# Shaping a nanobody against a bacterial DUF2442 protein

A tyrosine in the target's C-terminal loop is the landmark of this site, which also takes in a neighboring helical surface and a charged loop. The target is a bacterial DUF2442 domain-containing protein, possibly just one domain of it, and the binder is a 113-residue nanobody. Every structure and binding effect here comes from a prediction model, and nothing is measured.

Target sequence: MLSINSAKYADKYNLQLTFNNGREGMVNLEDIVLKDKRKIFLKLKDISNFKNFKVDHSTVVWFNELDLAPEYLFYLAFKEDKNLQGQFKKWGYIA

Starting nanobody: QVQLQESGGGLVQPGGSLRLSCAASGTISSFLIMGWYRQAPGKERELVASIFSSGGTNYAESVEGRFTISRDNVKNTLYLQMNSLKPEDTAMYYCRDDVTNSWGQGTQVTVSS

Computed backbone of the complex, before any changes:
Amino acid sequence: MLSINSAKYADKYNLQLTFNNGREGMVNLEDIVLKDKRKIFLKLKDISNFKNFKVDHSTVVWFNELDLAPEYLFYLAFKEDKNLQGQFKKWGYIA
Amino acid sequence: QVQLQESGGGLVQPGGSLRLSCAASGTISSFLIMGWYRQAPGKERELVASIFSSGGTNYAESVEGRFTISRDNVKNTLYLQMNSLKPEDTAMYYCRDDVTNSWGQGTQVTVSS
């Protein structure tokens, strides 16, 4: 089961993540922050709120309420990796 | 977390049709990626179809041409239209918010003569 071991704020809406499979990657969360209009995501536009995350129960969490899917985070980190495109399609993250 | 509730499952004969519904507690027009998944007894949960906020879609090879994913942003409902059903489509069907890993509780589809 894919999970997040650690996360660090980088800049803007970027986090540096370490996954339990030993891979490390940068995720850009700008799309969910700017395009998802649910109130919980609107709060993340404020960078001080965005920085106030934690790793809890194997993923990145805000406000003890908003959990991101580890597979989504992995997709964002490695979406240009040619060897992973089949997996991302199988997970439903690409057409 | 958004709450998701599936409905529309049932017993249908091979060649028949069903439409599954997934009611969301939030505004689904803003969800970046939603999907339908299924799990047959003794098997792993697998993707059936995804829909993106852009309107793009993705289908498993086993259902392409027979199933259609869609959504109604006014009703906050995701749909799966299932046509030309086969016995191998028998499974529990789940809807999901693929960004926040939110799942519905499932609706059973059984295709049997």

Numbering runs sequentially along each chain, without an antibody scheme. Replacements are always in the binder, and each variant is compared with the parent sequence, the best design so far.

## 1. Phe52 to Leu, Asn101 to Asp

For this pair, the model expects binding to fall sharply. In the parent, Phe52 in CDR2 lies against target Tyr93, Ile94 and Ala95, while Asn101 in CDR3 touches target Ala69. The variant cannot be placed reliably, so neither the lost ring nor the added charge can be singled out.

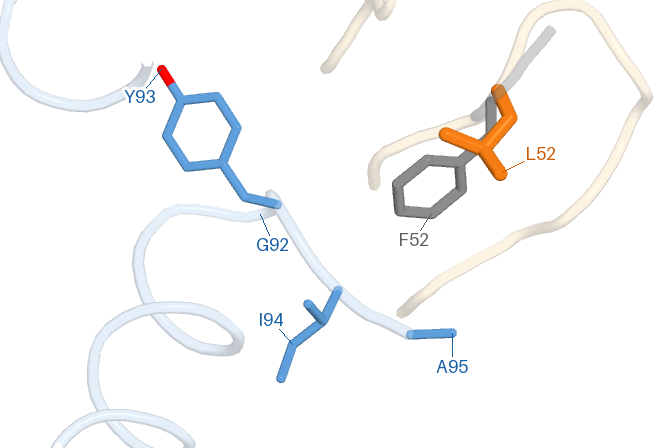
Phe52 to Leu, laid onto the parent pose by target Tyr93, Ile94 and Ala95, with the old side chain gray, the new one orange and the target blue. These views use one predicted model apiece and draw its polar contacts as dashes; a bond that most other predictions lack is treated as absent in the text.

## 2. Phe31 to Asp, Val99 to Leu, Thr100 to Tyr

The modeled complex suggests that these replacements greatly loosen binding. In the parent, CDR1's Phe31 rests on target Arg38. In CDR3, Val99 meets target Tyr72 and the Ala69 backbone, and Thr100 meets target Phe41 and Leu66. Larger side chains may crowd this patch, but without a trustworthy pose that remains a guess.

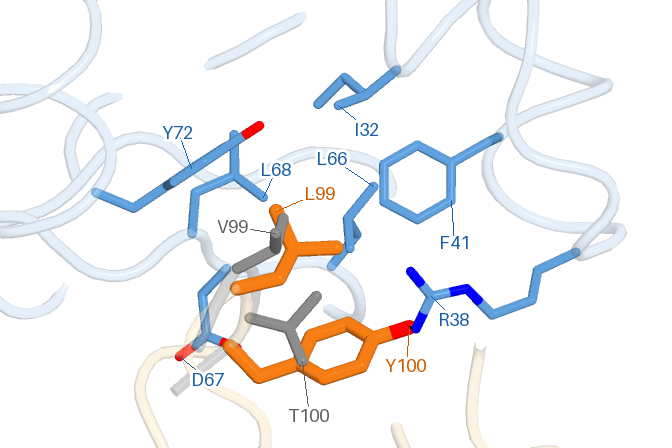
Val99 to Leu and Thr100 to Tyr near target Phe41, Leu66 and Tyr72.

## 3. Ser30 to Asp

This replacement is flagged as probably neutral for predicted affinity. Ser30 in CDR1 hydrogen-bonds to target Asp36 and touches Lys37, and the aspartate keeps only the lysine contact. A favorable charge near the lysine may offset the lost bond. The parent stays.

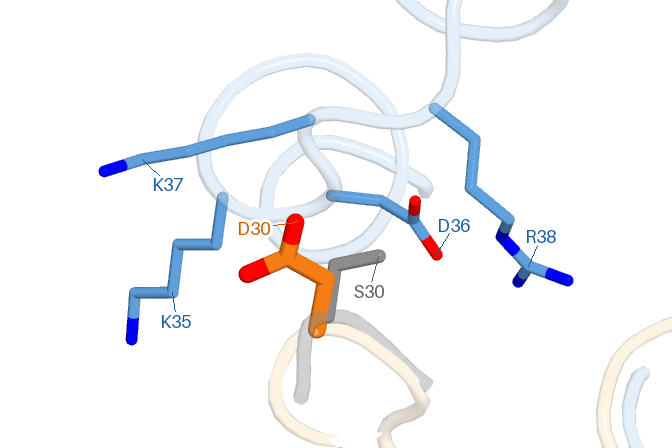
Ser30 to Asp beside target Asp36 and Lys37.

## 4. Asp98 to Ile

Here the model expects binding to rise. This CDR3 position keeps its backbone hydrogen bond and contact with target Tyr93, and now reaches Gly92 too. A hydrophobic side chain probably covers this surface more comfortably than a carboxylate, which is costly to strip of water. The predicted gain comes even though binder Arg96 loses its salt bridge to target Glu71. Ile98 is carried forward.

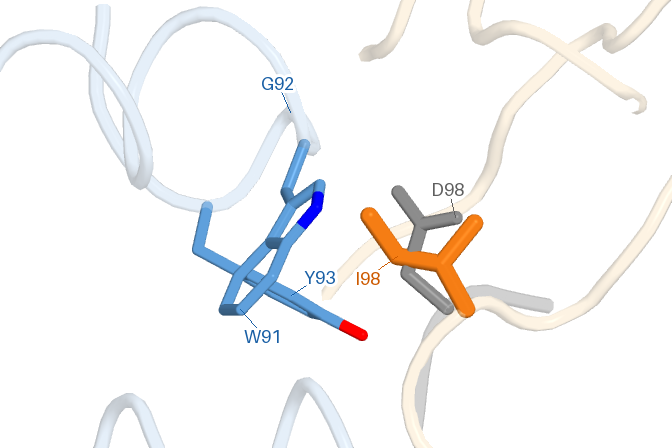
Asp98 to Ile against target Gly92 and Tyr93.

## 5. Ser30 to Asp, Ile98 to Leu

The model suggests that this pair tightens binding. Asp30 adds a backbone-to-backbone hydrogen bond with target Lys37, while Leu98 keeps isoleucine's contacts. The Arg96 salt bridge returns, and binder Val99 reaches target Phe41. Asp30 alone looked neutral earlier, which hints at leucine or the combination, but leucine is never tested alone. Both are carried forward.

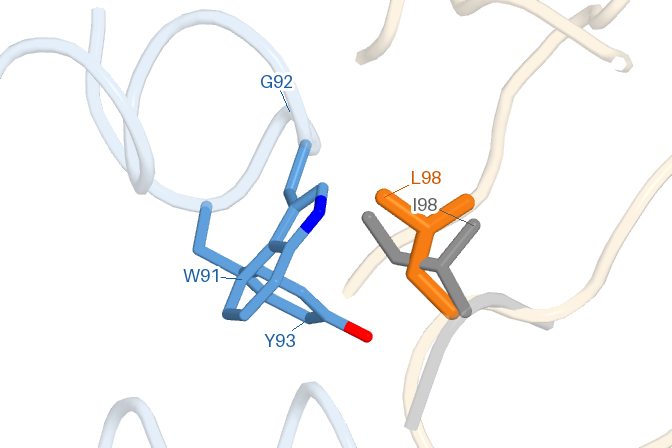
Ile98 to Leu beside target Trp91, Gly92 and Tyr93.

## 6. Asp30 to Ala, Leu98 to Gln

This variant is flagged for a predicted affinity loss. Ala30 touches target Lys37 and Arg38 but loses the backbone bond. Gln98 gains a hydrogen bond to the target Trp91 backbone and stops covering Gly92. The new polar contact does not seem to repay the combined losses.

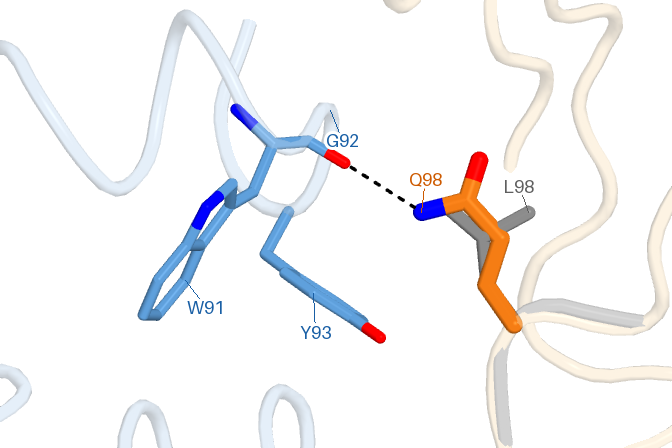
Leu98 to Gln near target Trp91, Gly92 and Tyr93.

## 7. Thr57 to Ser, Asp97 to Phe

With these replacements, the model expects binding to fall. Position 57 in CDR2 only grazes target Ala95 either way. In CDR3, Phe97 gives up the salt bridge to target Arg38 and finds no lasting partner. CDR1 contacts also shift, with Asp30 and Phe31 losing hold. The missing charge pair is the likelier cause, though it is not isolated.

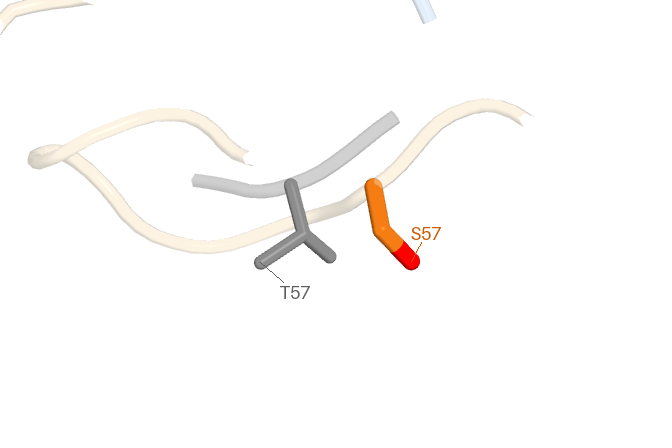
Thr57 to Ser, with no target residue close enough to draw.

## 8. Thr57 to Trp, Arg96 to Val, Thr100 to Lys

The modeled complex suggests essentially unchanged binding. Trp57 remains peripheral, CDR3's Val96 loses the salt bridge to target Glu71, and Lys100 touches target Leu66 as well as Phe41. Either the bridge matters little or the new contacts compensate. The parent stays.

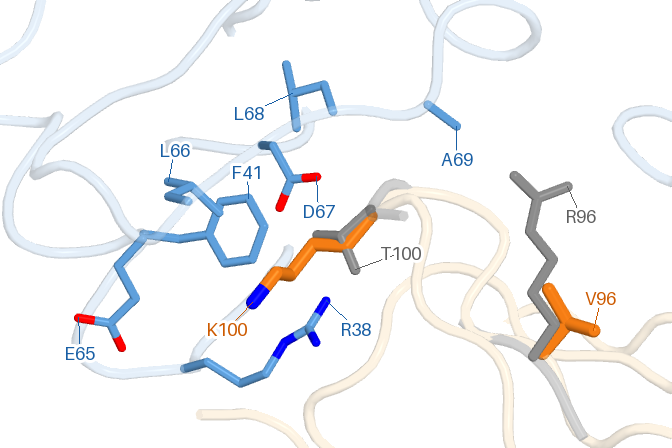
Thr100 to Lys and Arg96 to Val, with target Phe41, Leu66 and Ala69.

## 9. Asp30 to Trp, Asn58 to His, Arg96 to Ile

The prediction flags a loss of affinity. Trp30 leans on target Lys37 and Arg38 without the backbone bond. In CDR2, His58 keeps asparagine's hydrogen bond to the target Lys89 backbone but loses those to its side chain and the Ile94 backbone. Ile96 drops the salt bridge. The cost may be spread over several polar contacts.

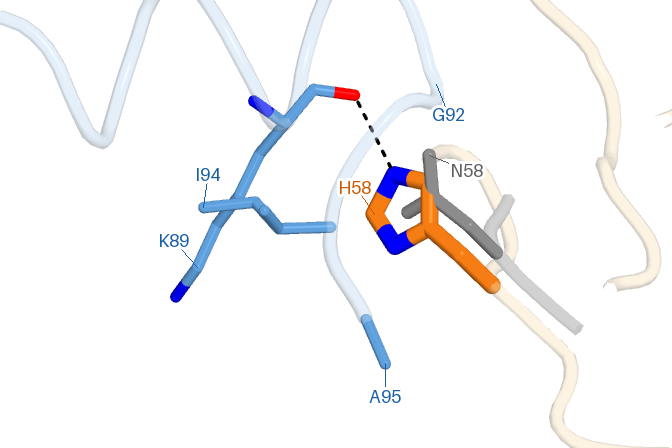
Asn58 to His among target Lys89, Ile94 and Ala95.

## 10. Arg96 to Lys, Leu98 to Tyr

For this pair, the model expects binding to drop steeply. Lys96 keeps the positive charge but misses target Glu71 and only brushes Ala69. Tyr98 contacts the same residues as leucine. Since variant 8 tolerates losing the bridge, the ring may fit poorly, but the contacts do not explain so large a drop.

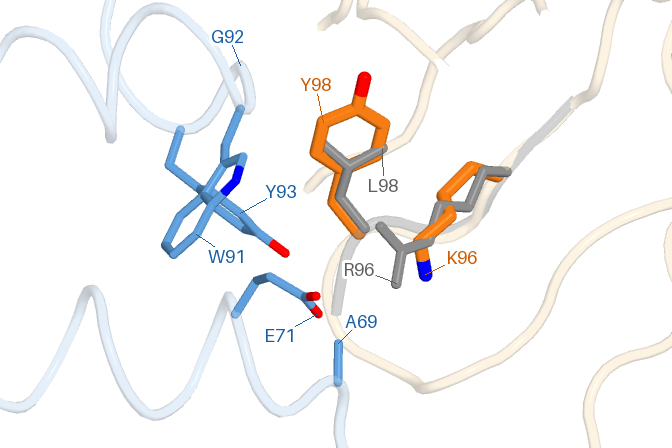
Leu98 to Tyr and Arg96 to Lys, with target Glu71, Gly92 and Tyr93.

## 11. Asp30 to Tyr, Phe52 to Trp, Asn58 to Ser

The modeled complex suggests that binding stays about level. Tyr30 keeps the backbone bond to target Lys37 and adds contact with Arg38. Trp52 retains only target Tyr93, and Ser58 only its bond to the Ile94 backbone. Some contacts along the target's tail therefore look dispensable, at least in this combination. The parent stays.

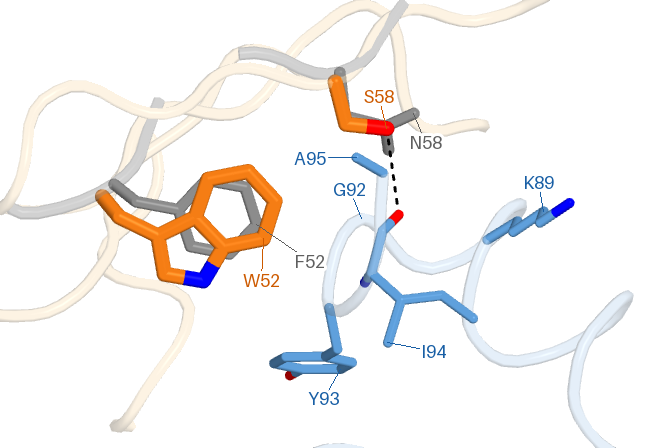
Asn58 to Ser and Phe52 to Trp along target Tyr93, Ile94 and Ala95.

## 12. Ser50 to Tyr

This replacement is flagged for a large predicted affinity loss. Ser50 in CDR2 sits against target Gly92 and hydrogen-bonds to its backbone. Tyrosine bonds to the Ile94 and Ala95 backbone instead, while binder Phe52 loses contact with target Tyr93 and Ile94. The ring probably needs more room than this spot offers and displaces its neighbor.

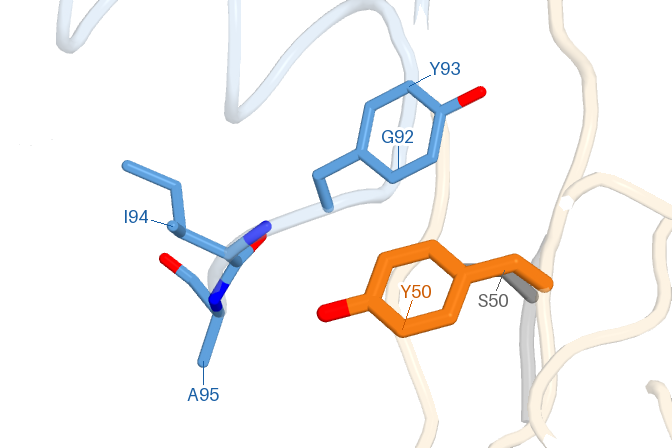
Ser50 to Tyr next to target Gly92, Tyr93, Ile94 and Ala95.

## 13. Phe31 to Tyr, Thr100 to Ser, Asn101 to Met

Here the model expects binding to hold. Tyr31 still rests on target Arg38, while Ser100 leaves Phe41. Met101 keeps the backbone bond to target Asp67 and lies along Asp67 through Pro70. The Arg96 bridge disappears again. Gains and losses may cancel, and the parent stays.

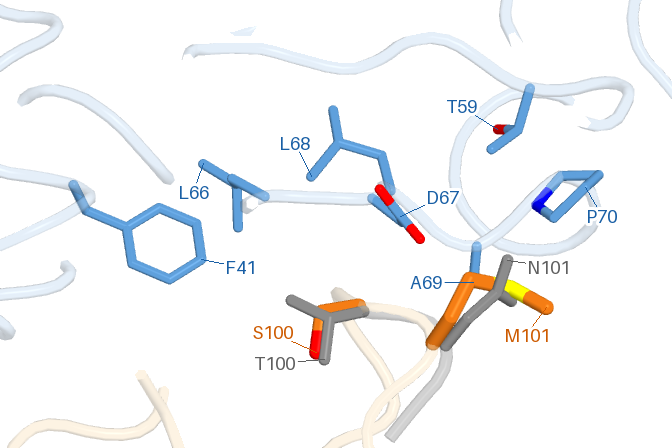
Asn101 to Met and Thr100 to Ser near target Phe41 and Asp67 through Pro70.

## 14. Ser50 to Val, Thr57 to Ala, Leu98 to Lys

The modeled complex suggests looser binding. Val50 touches target Gly92 but has no hydroxyl to bond with it, and Ala57 loses its faint contact. Lys98 keeps leucine's contacts and bonds to the target Trp91 backbone, while binder framework Tyr37 loses its own bond there. Disturbing this backbone network is a plausible cost.

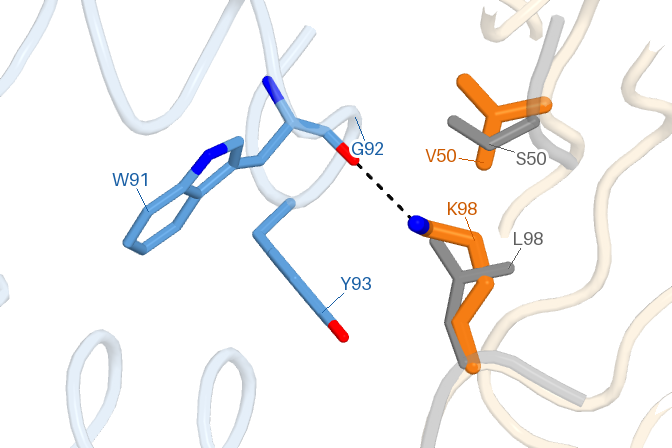
Leu98 to Lys and Ser50 to Val around target Trp91, Gly92 and Tyr93.

## 15. Leu32 to Tyr, Phe52 to Tyr, Gly56 to Ser

This variant is flagged for a predicted affinity gain. In CDR1, Leu32 touches only target Lys35, whereas Tyr32 spans Asp31, Ile32, Lys35 and Asp36 and makes a backbone hydrogen bond to Asp36. Tyr52 gives up target Ile94 and Ala95 but bonds to the Tyr93 backbone. Ser56 in CDR2 makes no lasting contact, and binder Asn58 switches its bonds to target Gly92 and Ala95. The tyrosines are the likely contributors, though neither is isolated. All three are carried forward.

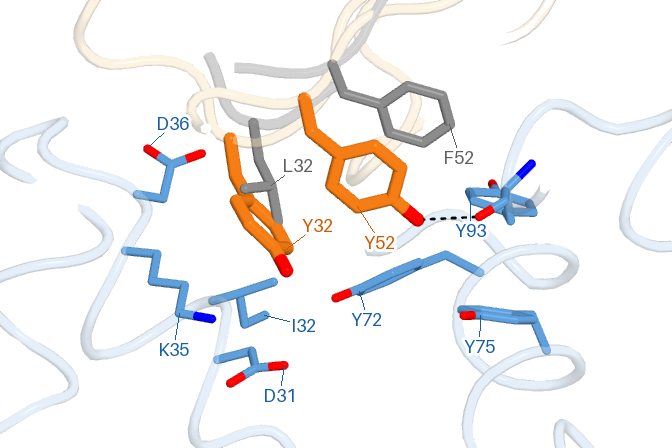
Leu32 to Tyr and Phe52 to Tyr, with target Asp31, Ile32, Lys35, Asp36 and Tyr93.

## 16. Asp30 to Phe, Arg96 to Tyr

For this pair, the model expects binding to fall sharply. In the parent, Asp30 meets target Lys37 and Arg38, and Arg96 pairs with target Glu71. The variant has no dependable pose. Variant 11 tolerates a ring at position 30, so suspicion leans toward Tyr96 or the combination.

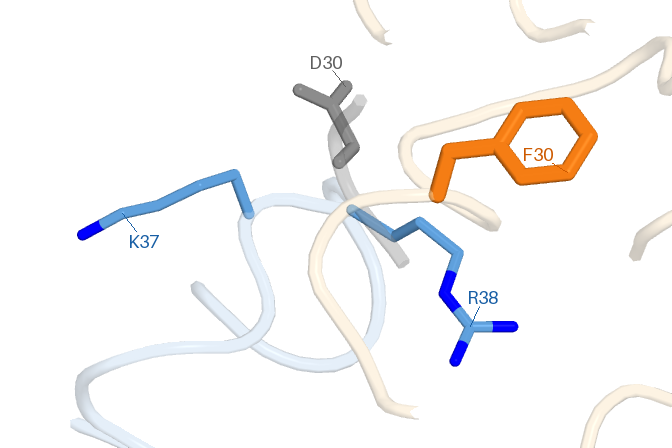
Asp30 to Phe, laid onto the parent pose beside target Lys37 and Arg38.

## The resulting design

Variant 15 is the best overall, with a confidently modeled interface and far better predicted binding than the start. It carries Asp30, Tyr32, Tyr52, Ser56 and Leu98.

Final nanobody: QVQLQESGGGLVQPGGSLRLSCAASGTISDFYIMGWYRQAPGKERELVASIYSSGSTNYAESVEGRFTISRDNVKNTLYLQMNSLKPEDTAMYYCRDLVTNSWGQGTQVTVSS

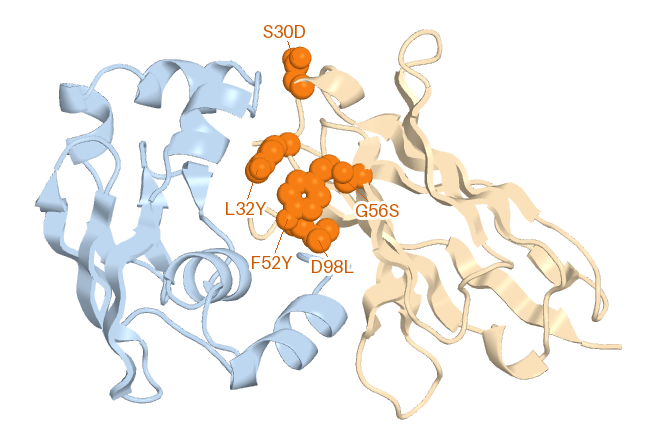
The final complex, with the target pale blue, the binder pale orange and the changed side chains as orange spheres.

## What this target wants

The predictions favor a binder that surrounds target Gly92 and Tyr93 and hydrogen-bonds to that loop's backbone. That means a medium aliphatic side chain at binder position 98, a small hydroxyl at 50 and an aromatic at 52, with Tyr37 and Asn58 supplying further bonds.

Along target residues 31 to 38, the favored binder has tyrosine at 32, a ring at 31, a backbone bond from 30, and Asp97 paired with target Arg38. Binder Val99 covers target Ile32, Phe41 and Tyr72. Positions 57, 100 and 101 accept some variation, and the Arg96 salt bridge appears optional.

The clearest things to avoid are tyrosine at 50 and aspartate at 98. Variants with glutamine, lysine or tyrosine at 98, or without Asp97, also fare worse in the predictions, although other replacements accompany each of them.